The surface this binder covered was a patch of helix, strand and loop on a polymerase beta nucleotidyltransferase domain-containing protein from Eubacteriales. Along one side ran a helix bearing two tyrosines and several charged side chains. Beside it lay the edge of a sheet, with aspartates nearby, and beyond that a loop and helix presenting a valine and a phenylalanine.

Here is the target: MGGAKVVKIKEKLYDLKWQKIQAFLPILLETLPLEIGLYGSLARGDFKASSDIDLYVLYEEMPKGTQKGEIYEEAYDRGIDLLISSYKAFYETDSVFCKNVLRDRKIIWKK

And here is the starting design, a 75-residue minibinder of two helices joined by a loop: SLEEMIEKVLEIFEEIEEEFDKRFEAIINAPSNGDEEENERLEREYKRLSREFARFFRVYKARMEELERLKRELQ

Co-folded model of the target and the binder:
Amino acid sequence: MGGAKVVKIKEKLYDLKWQKIQAFLPILLETLPLEIGLYGSLARGDFKASSDIDLYVLYEEMPKGTQKGEIYEEAYDRGIDLLISSYKAFYETDSVFCKNVLRDRKIIWKK
Amino acid sequence: SLEEMIEKVLEIFEEIEEEFDKRFEAIINAPSNGDEEENERLEREYKRLSREFARFFRVYKARMEELERLKRELQ
């Protein structure tokens, strides 16, 4: 009974975080990304109520100026930690940070 | 003039955005030799930096909106 209650609570937590992601997606899609995905604890399934919502978004051409500012501001206001990179740099970089993102990632939208 | 002030505020924004971009790139491209502690530090720094940029952008946006409003009122 305790295991079933914990699973039910975890599913509700995921749904709440997912609703925030879904509300943000149209804003990101207007910036013409190539790929959007989850990383971190949400992607791994080991998240808690206090856990960050970790999204990455990849572009062919990085957004600049007001467009870039607005997506960072919108993510901040929604409690979403947004990682922005070019598709090429993200997949060609040999950094531990990018490798750890790729290790856990779950793609939720792809052009 | 108000137009000169608007141009200056935009120029300052672009300079600061470029500095943020350099810092973001440094984090993304930082080599780490499997050091989990360093990766956690880089993640915290990225999150801190993105929040700083969001707050900066909010201030910039408010300043530009004020200047544009004043420009419309004087015309």
């Amino acid at each position: 009974m305790g295991g079933a209650k914990v699973v039910k609570i975890k599913e509700k937590l995921y749904d709440l975080k997912w609703q925030k992601i879904q509300a943000f997606l149209p804003i990101l899609l207007e910036t013409l990304p190539l790929e959007i995905g989850l990383y971190g604890s949400l992607a791994r399934g080991d998240f808690k109520a206090s856990s960050d919502i970790d999204l990455y978004v990849l572009y062919e051409e990085m957004p600049k100026g007001t467009q870039k500012g607005e997506i960072y501001e919108e993510a901040y206001d929604r409690g979403i930690d947004l990682l922005i990179s070019s598709y090429k740099a993200f997949y060609e970089t040999d950094s531990v940070f990018c490798k750890n993102v790729l290790r856990d990632r779950k793609i939720i939208w792809k052009k | 003039s108000l137009e000169e002030m608007i141009e200056k505020v935009l120029e300052i924004f672009e300079e600061i955005e470029e500095e943020f971009d350099k810092r973001f790139e440094a984090i993304i491209n930082a080599p780490s030799n499997g050091d989990e502690e360093e990766n956690e530090r880089l993640e915290r720094e990225y999150k801190r930096l993105s929040r700083e940029f969001a707050r900066f952008f909010r201030v910039y946006k408010a300043r530009m909106e004020e200047l544009e409003r004043l420009k419309r009122e004087l015309q």

All the structures and binding outcomes you will meet here were computed, and none was measured. Each trial made one or two substitutions in the best design so far, which I will call the template, and was compared with it.

We begin with F53A, which brought a predicted decline in binding. From the binder's second helix, F53 had rested against K68, G69 and Y72 of the target. Alanine only grazed Y72, and the binder's F24 and Y46 lost their contacts with that tyrosine too. The ring probably filled the space left by the target's glycine, which a methyl group could not do.

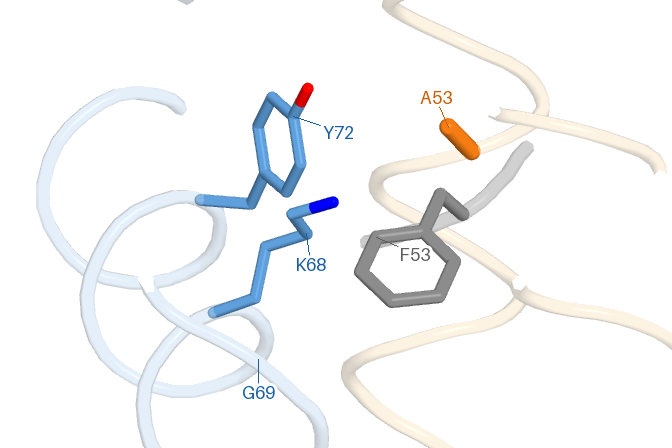
F53A beside target K68, G69 and Y72, with the old side chain gray, the new one orange and target residues blue. Each close-up shows one of several predicted models, with close polar atoms joined by dashes; the description keeps to bonds found in a majority of the models.

R55D with R58N appeared to impair predicted binding severely. In the second helix, R55 had lain against the target's Y76, while R58 formed salt bridges with its E73 and D77. The shorter replacements hardly reached the target, and the bridges were gone. Adding a negative charge near an acidic surface may also have hurt, though the two effects could not be separated.

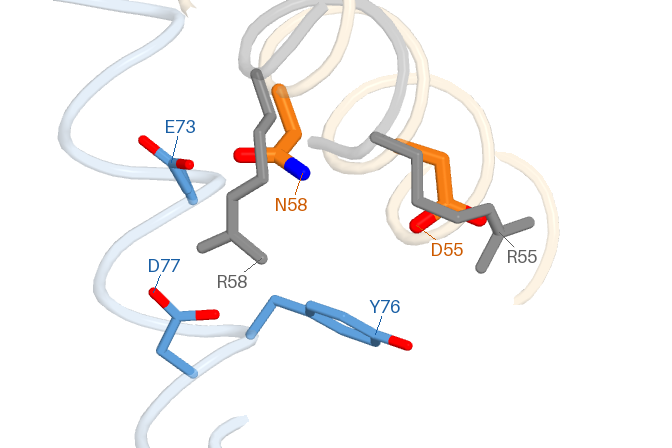
R55D and R58N with target E73, Y76 and D77.

Once E43F and F57R were introduced into the second helix, the binder became a much weaker one in the model. Position 43 escaped a like-charge encounter with the target's D54 and met its Y39, F97, N100 and V101. At 57, arginine gained a salt bridge to target E73 but gave up the phenylalanine's contacts with T66 and E70. The first helix also lost hold of target G65. Losing the ring at 57 was a plausible cause, but neither substitution was tried alone.

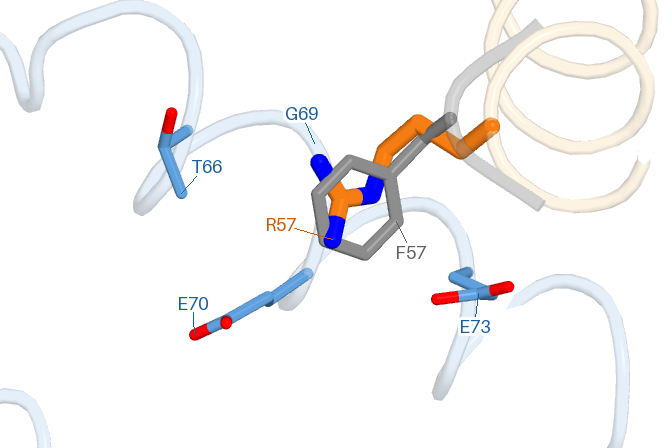
F57R with target T66, G69, E70 and E73.

For E17Q with K61N, the computed verdict was a loss. In the first helix, glutamine preserved the hydrogen bond from position 17 to the target's G65 backbone. In the second, asparagine gave up K61's salt bridge to target E73 and found no lasting partner. That suggested the lysine mattered, although removing a negative charge near target K68 could have contributed.

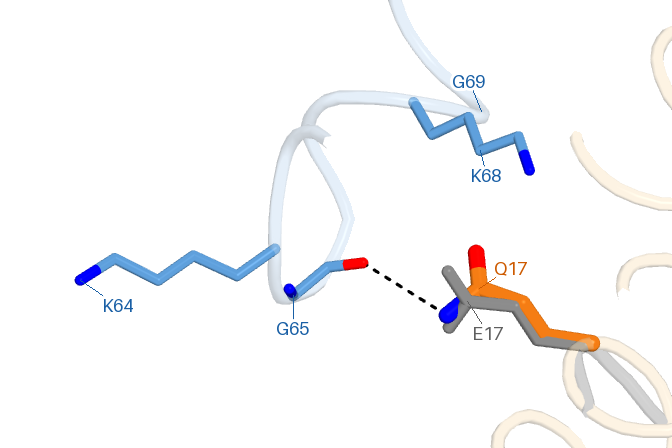
E17Q with target K64, G65, K68 and G69.

With S32D came a predicted improvement in binding. This position in the binder's loop kept its contact with target V96, and the carboxylate added a salt bridge to K99. Nearby, the binder's A30 gained a backbone-to-backbone hydrogen bond with V96. Pairing the charges seemed to anchor the loop, even as the binder's Y46 lost its hydrogen bond to target Y72. This design became the template.

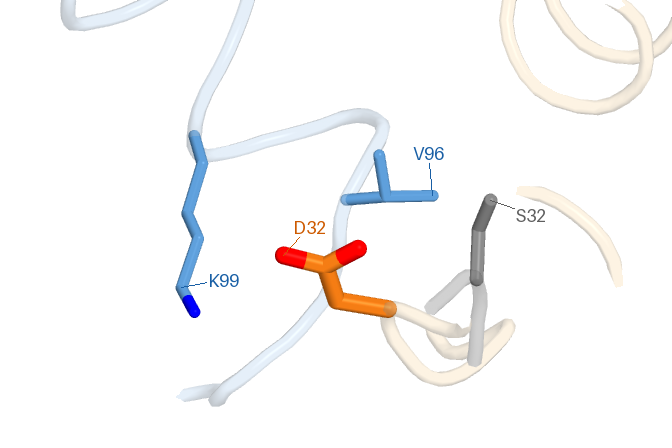
S32D with target V96 and K99.

I28L appeared to have no effect on predicted binding. At the end of the first helix, leucine retained the contact with target F97 and the backbone hydrogen bond to S95, and also reached L83. Either hydrophobic shape seemed to serve, and the template kept isoleucine.

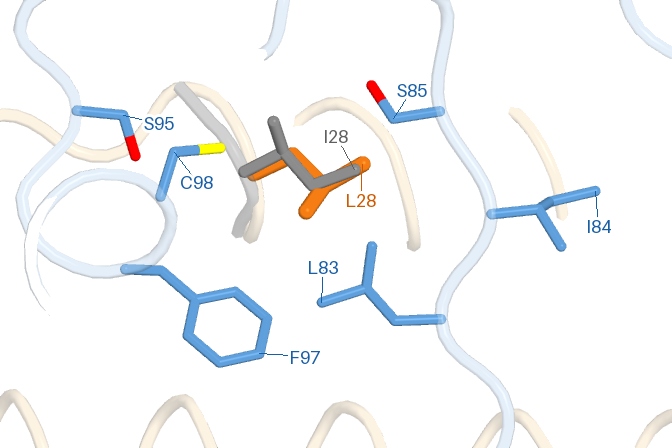
I28L with target L83, S95 and F97.

Once S50A was in place, the modelled binder was neither tighter nor weaker. Alanine, in the second helix, still touched the target's Y72 but lost serine's hydrogen bond to the L82 backbone. The binder's Y46 regained its bond to Y72, which may have compensated. Serine stayed.

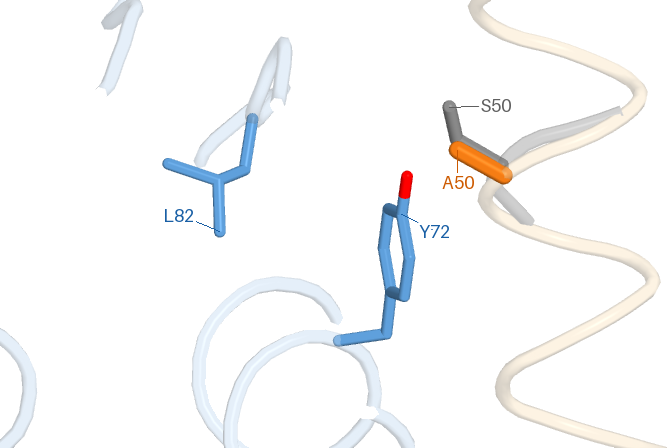
S50A with target Y72 and L82.

The computed verdict on I28V with N29S was neutral. Valine held the same contacts with target F97 and the S95 backbone as isoleucine had. Position 29 only skimmed the target near S95, before and after, so shortening both side chains apparently cost little. Neither substitution was kept.

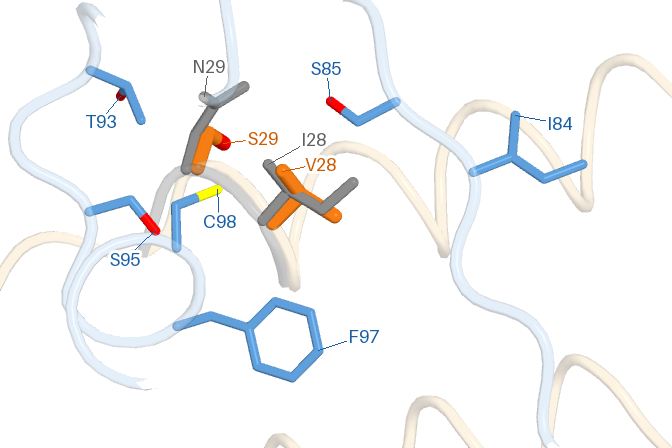
I28V and N29S with target T93, S95 and F97.

Introducing R58W gave a decline in predicted binding. Tryptophan scarcely met the target's E73, and arginine's salt bridges to E73 and D77 disappeared. Here position 58 had changed alone, so we had better grounds to infer that these carboxylates needed a positive partner, for which aromatic bulk was no replacement.

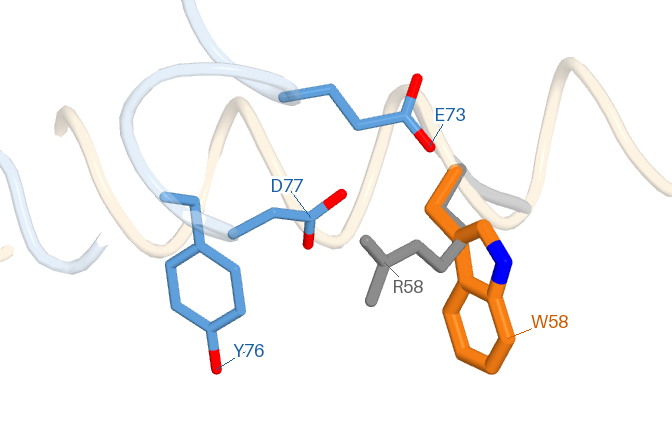
R58W with target E73, Y76 and D77.

E18A seemed to leave modelled binding where it was. Neither glutamate nor alanine at this first-helix position made a persistent contact with the target, so there was little to gain or lose. The template was unchanged.

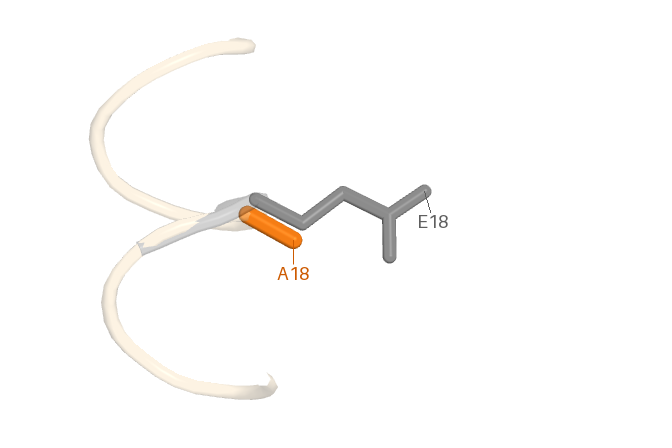
E18A, with no target residue near enough to be drawn.

With A30V, the binder was predicted to be no tighter and no weaker. This loop residue held target V96 through a hydrogen bond between backbones, which valine could make as well as alanine. The binder's D32 added a backbone bond to target D94 without evident benefit, and alanine remained.

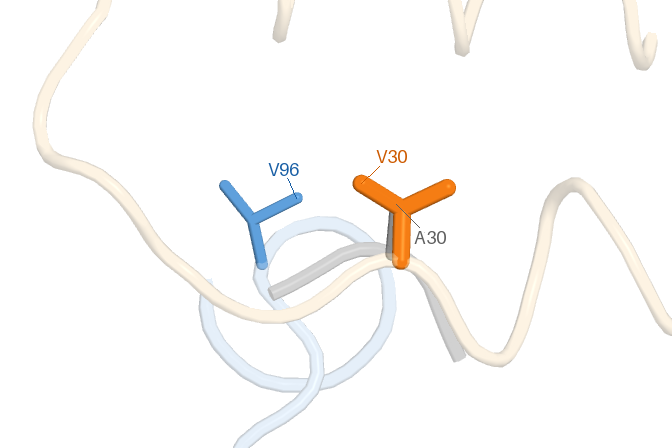
A30V beside target V96.

For R58K with A62K, the model's verdict was neutral. Lysine at 58 preserved the salt bridges to target E73 and D77 and also touched Y76, while position 62, a turn farther along, made no stable contact either way. Set beside asparagine and tryptophan, this suggested that a long, positive side chain was what counted at 58. The pair was not carried forward.

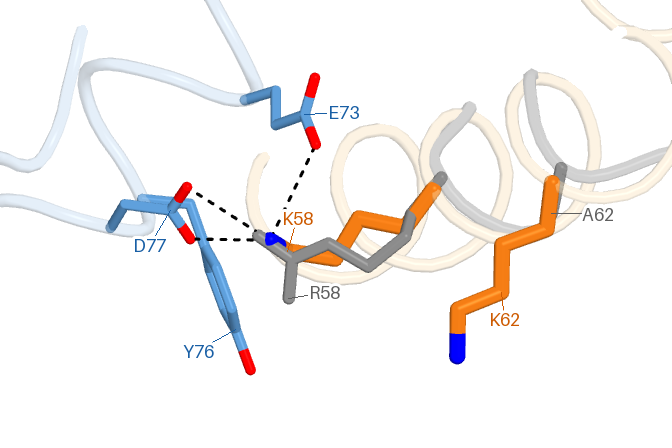
R58K and A62K with target E73, Y76 and D77.

Introducing F24L and Y46N together gave an improvement in predicted binding. In the first helix, F24 had leaned on target Y72, which leucine only brushed. In the second, Y46 had covered target L83 and F97 and hydrogen-bonded to the I84 backbone, whereas asparagine bonded to the L82 backbone. Meanwhile the binder's F20 met Y72, I27 met F97, I28 shifted from F97 to L83, and E43 no longer crowded target D54.

Removing two large rings may have let their neighbors settle more comfortably, and an amide suits the exposed backbone of a strand. We could not credit either substitution alone, and both entered the template.

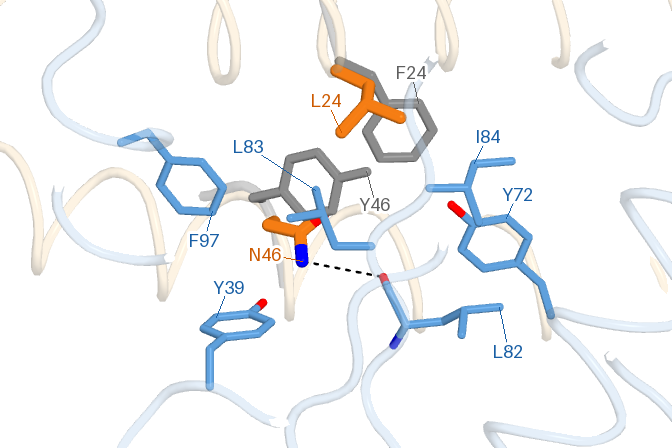
F24L and Y46N with target Y72, L82, L83, I84 and F97.

On this template, I28L with A30V appeared to make no difference to predicted binding. Leucine kept target L83 and the S95 backbone bond, exchanging S85 for F97 and C98. Valine kept the backbone bond to target V96 and added side-chain contact with it. The contacts did not explain why this extra packing brought nothing, and the pair was set aside.

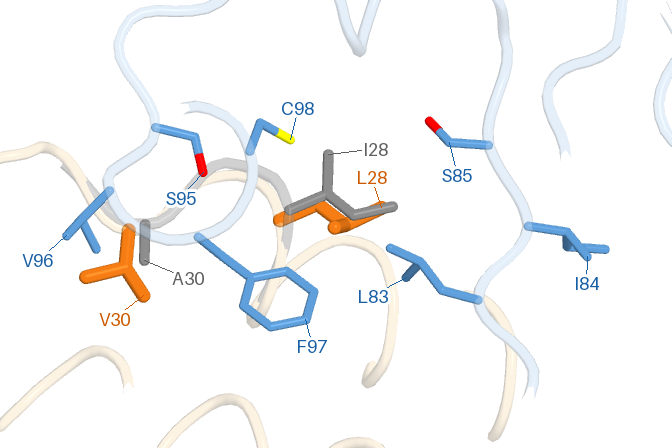
I28L and A30V with target L83, S85, S95, V96, F97 and C98.

Once I28L was introduced by itself, the modelled binder was again neither tighter nor weaker. Leucine made the same trade of target S85 for F97 and C98, reinforcing the impression of a site tolerant of different aliphatic shapes. Isoleucine stayed.

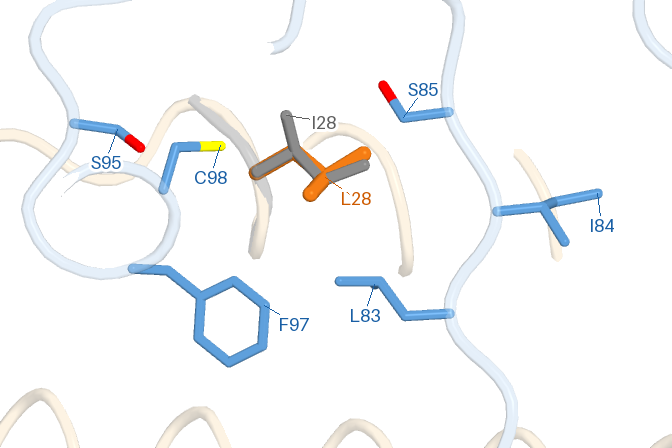
I28L with target L83, S85, F97 and C98.

The computed verdict on A30L with E36Q was a loss. Leucine barely reached target S95 and V96, and the loop's backbone bond to V96 was gone, as was the bond from the binder's N46 to target L82. Position 36, in the second helix, had no regular target partner in either form. Leucine may have been too long for the loop to sit as before, though E36Q could not be excluded as a cause.

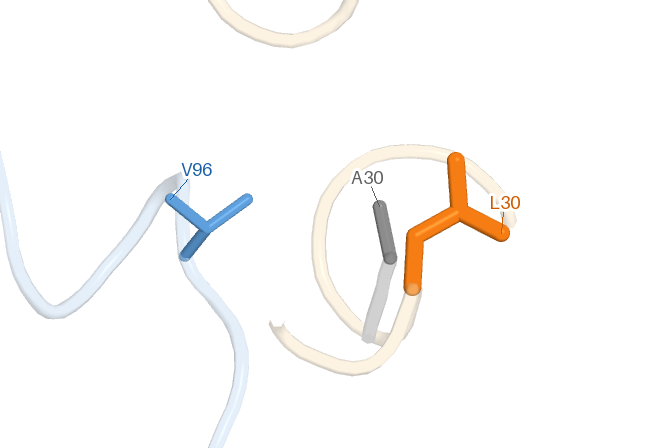
A30L beside target V96.

Introducing A30V alone produced no shift in predicted binding. Valine again preserved the backbone bond to target V96 and nestled against that residue. The bond from the binder's N46 to target L82 vanished here too, so its loss did not necessarily carry a penalty. The template stood.

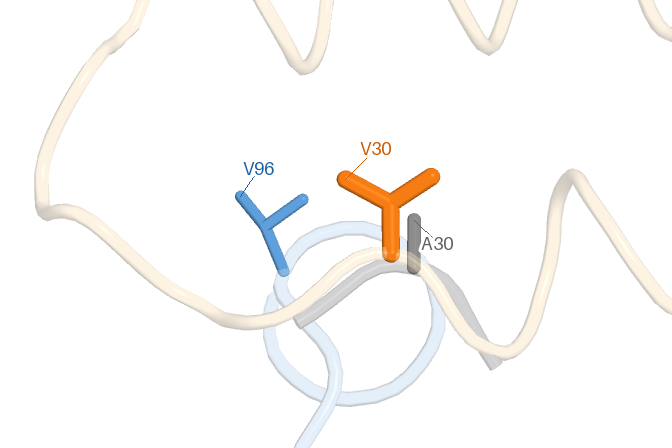
A30V next to target V96.

I27V with F53Y appeared to impair binding in the model. Valine, in the first helix, still touched target F97, and tyrosine still touched K68, G69 and Y72. The binder's N46 lost its bond to L82, but we had just seen that tolerated, so the contacts offered no clear explanation. A poorly accommodated hydroxyl or thinner packing on F97 were both possible.

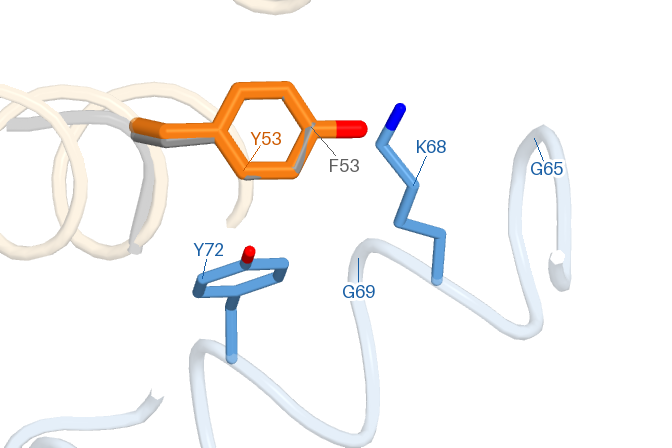
F53Y with target G65, K68, G69 and Y72.

The best design overall therefore carried S32D, F24L and Y46N. It was predicted to bind far better than the starting design, with a confidently modelled interface.

Here is its sequence: SLEEMIEKVLEIFEEIEEEFDKRLEAIINAPDNGDEEENERLERENKRLSREFARFFRVYKARMEELERLKRELQ

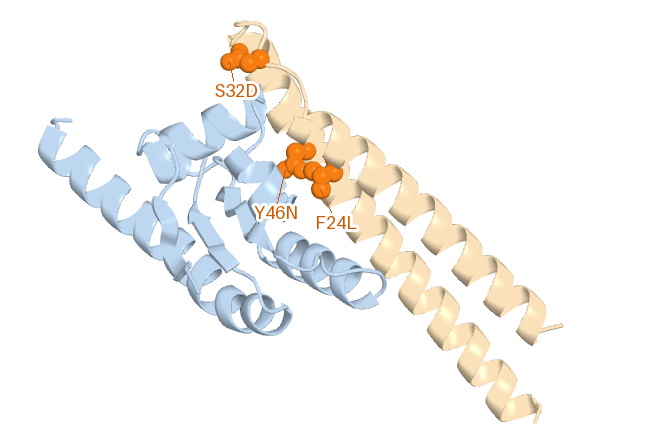
The final complex, with the target pale blue, the binder pale orange and side chains that differ from the start as orange spheres.

So what did this target want? Along its helix, the predictions favored phenylalanines at binder positions 53 and 57, on either side of target G69, with the clearest evidence at 53. They favored long, positive side chains facing target E73 and D77: arginine or lysine at 58 and, less certainly, lysine at 61, with R55 lying on target Y76. The binder's K47 and R51 met the target's aspartates around D52 and D81, and its D21 paired with target K68, though these positions were never varied.

In the middle, the predictions favored leucine at binder position 24 together with asparagine at 46 over the original aromatic pair. Toward the loop, they favored aspartate at 32 opposite target K99, and accepted isoleucine, leucine or valine at 28, and alanine or valine at 30 with its backbone bonded to target V96.

The things to avoid, by these predictions, were shrinking the ring at 53 and removing the positive charge at 58. Arginine at 57, leucine at 30 and tyrosine at 53 also deserved caution, although each was seen only alongside another substitution.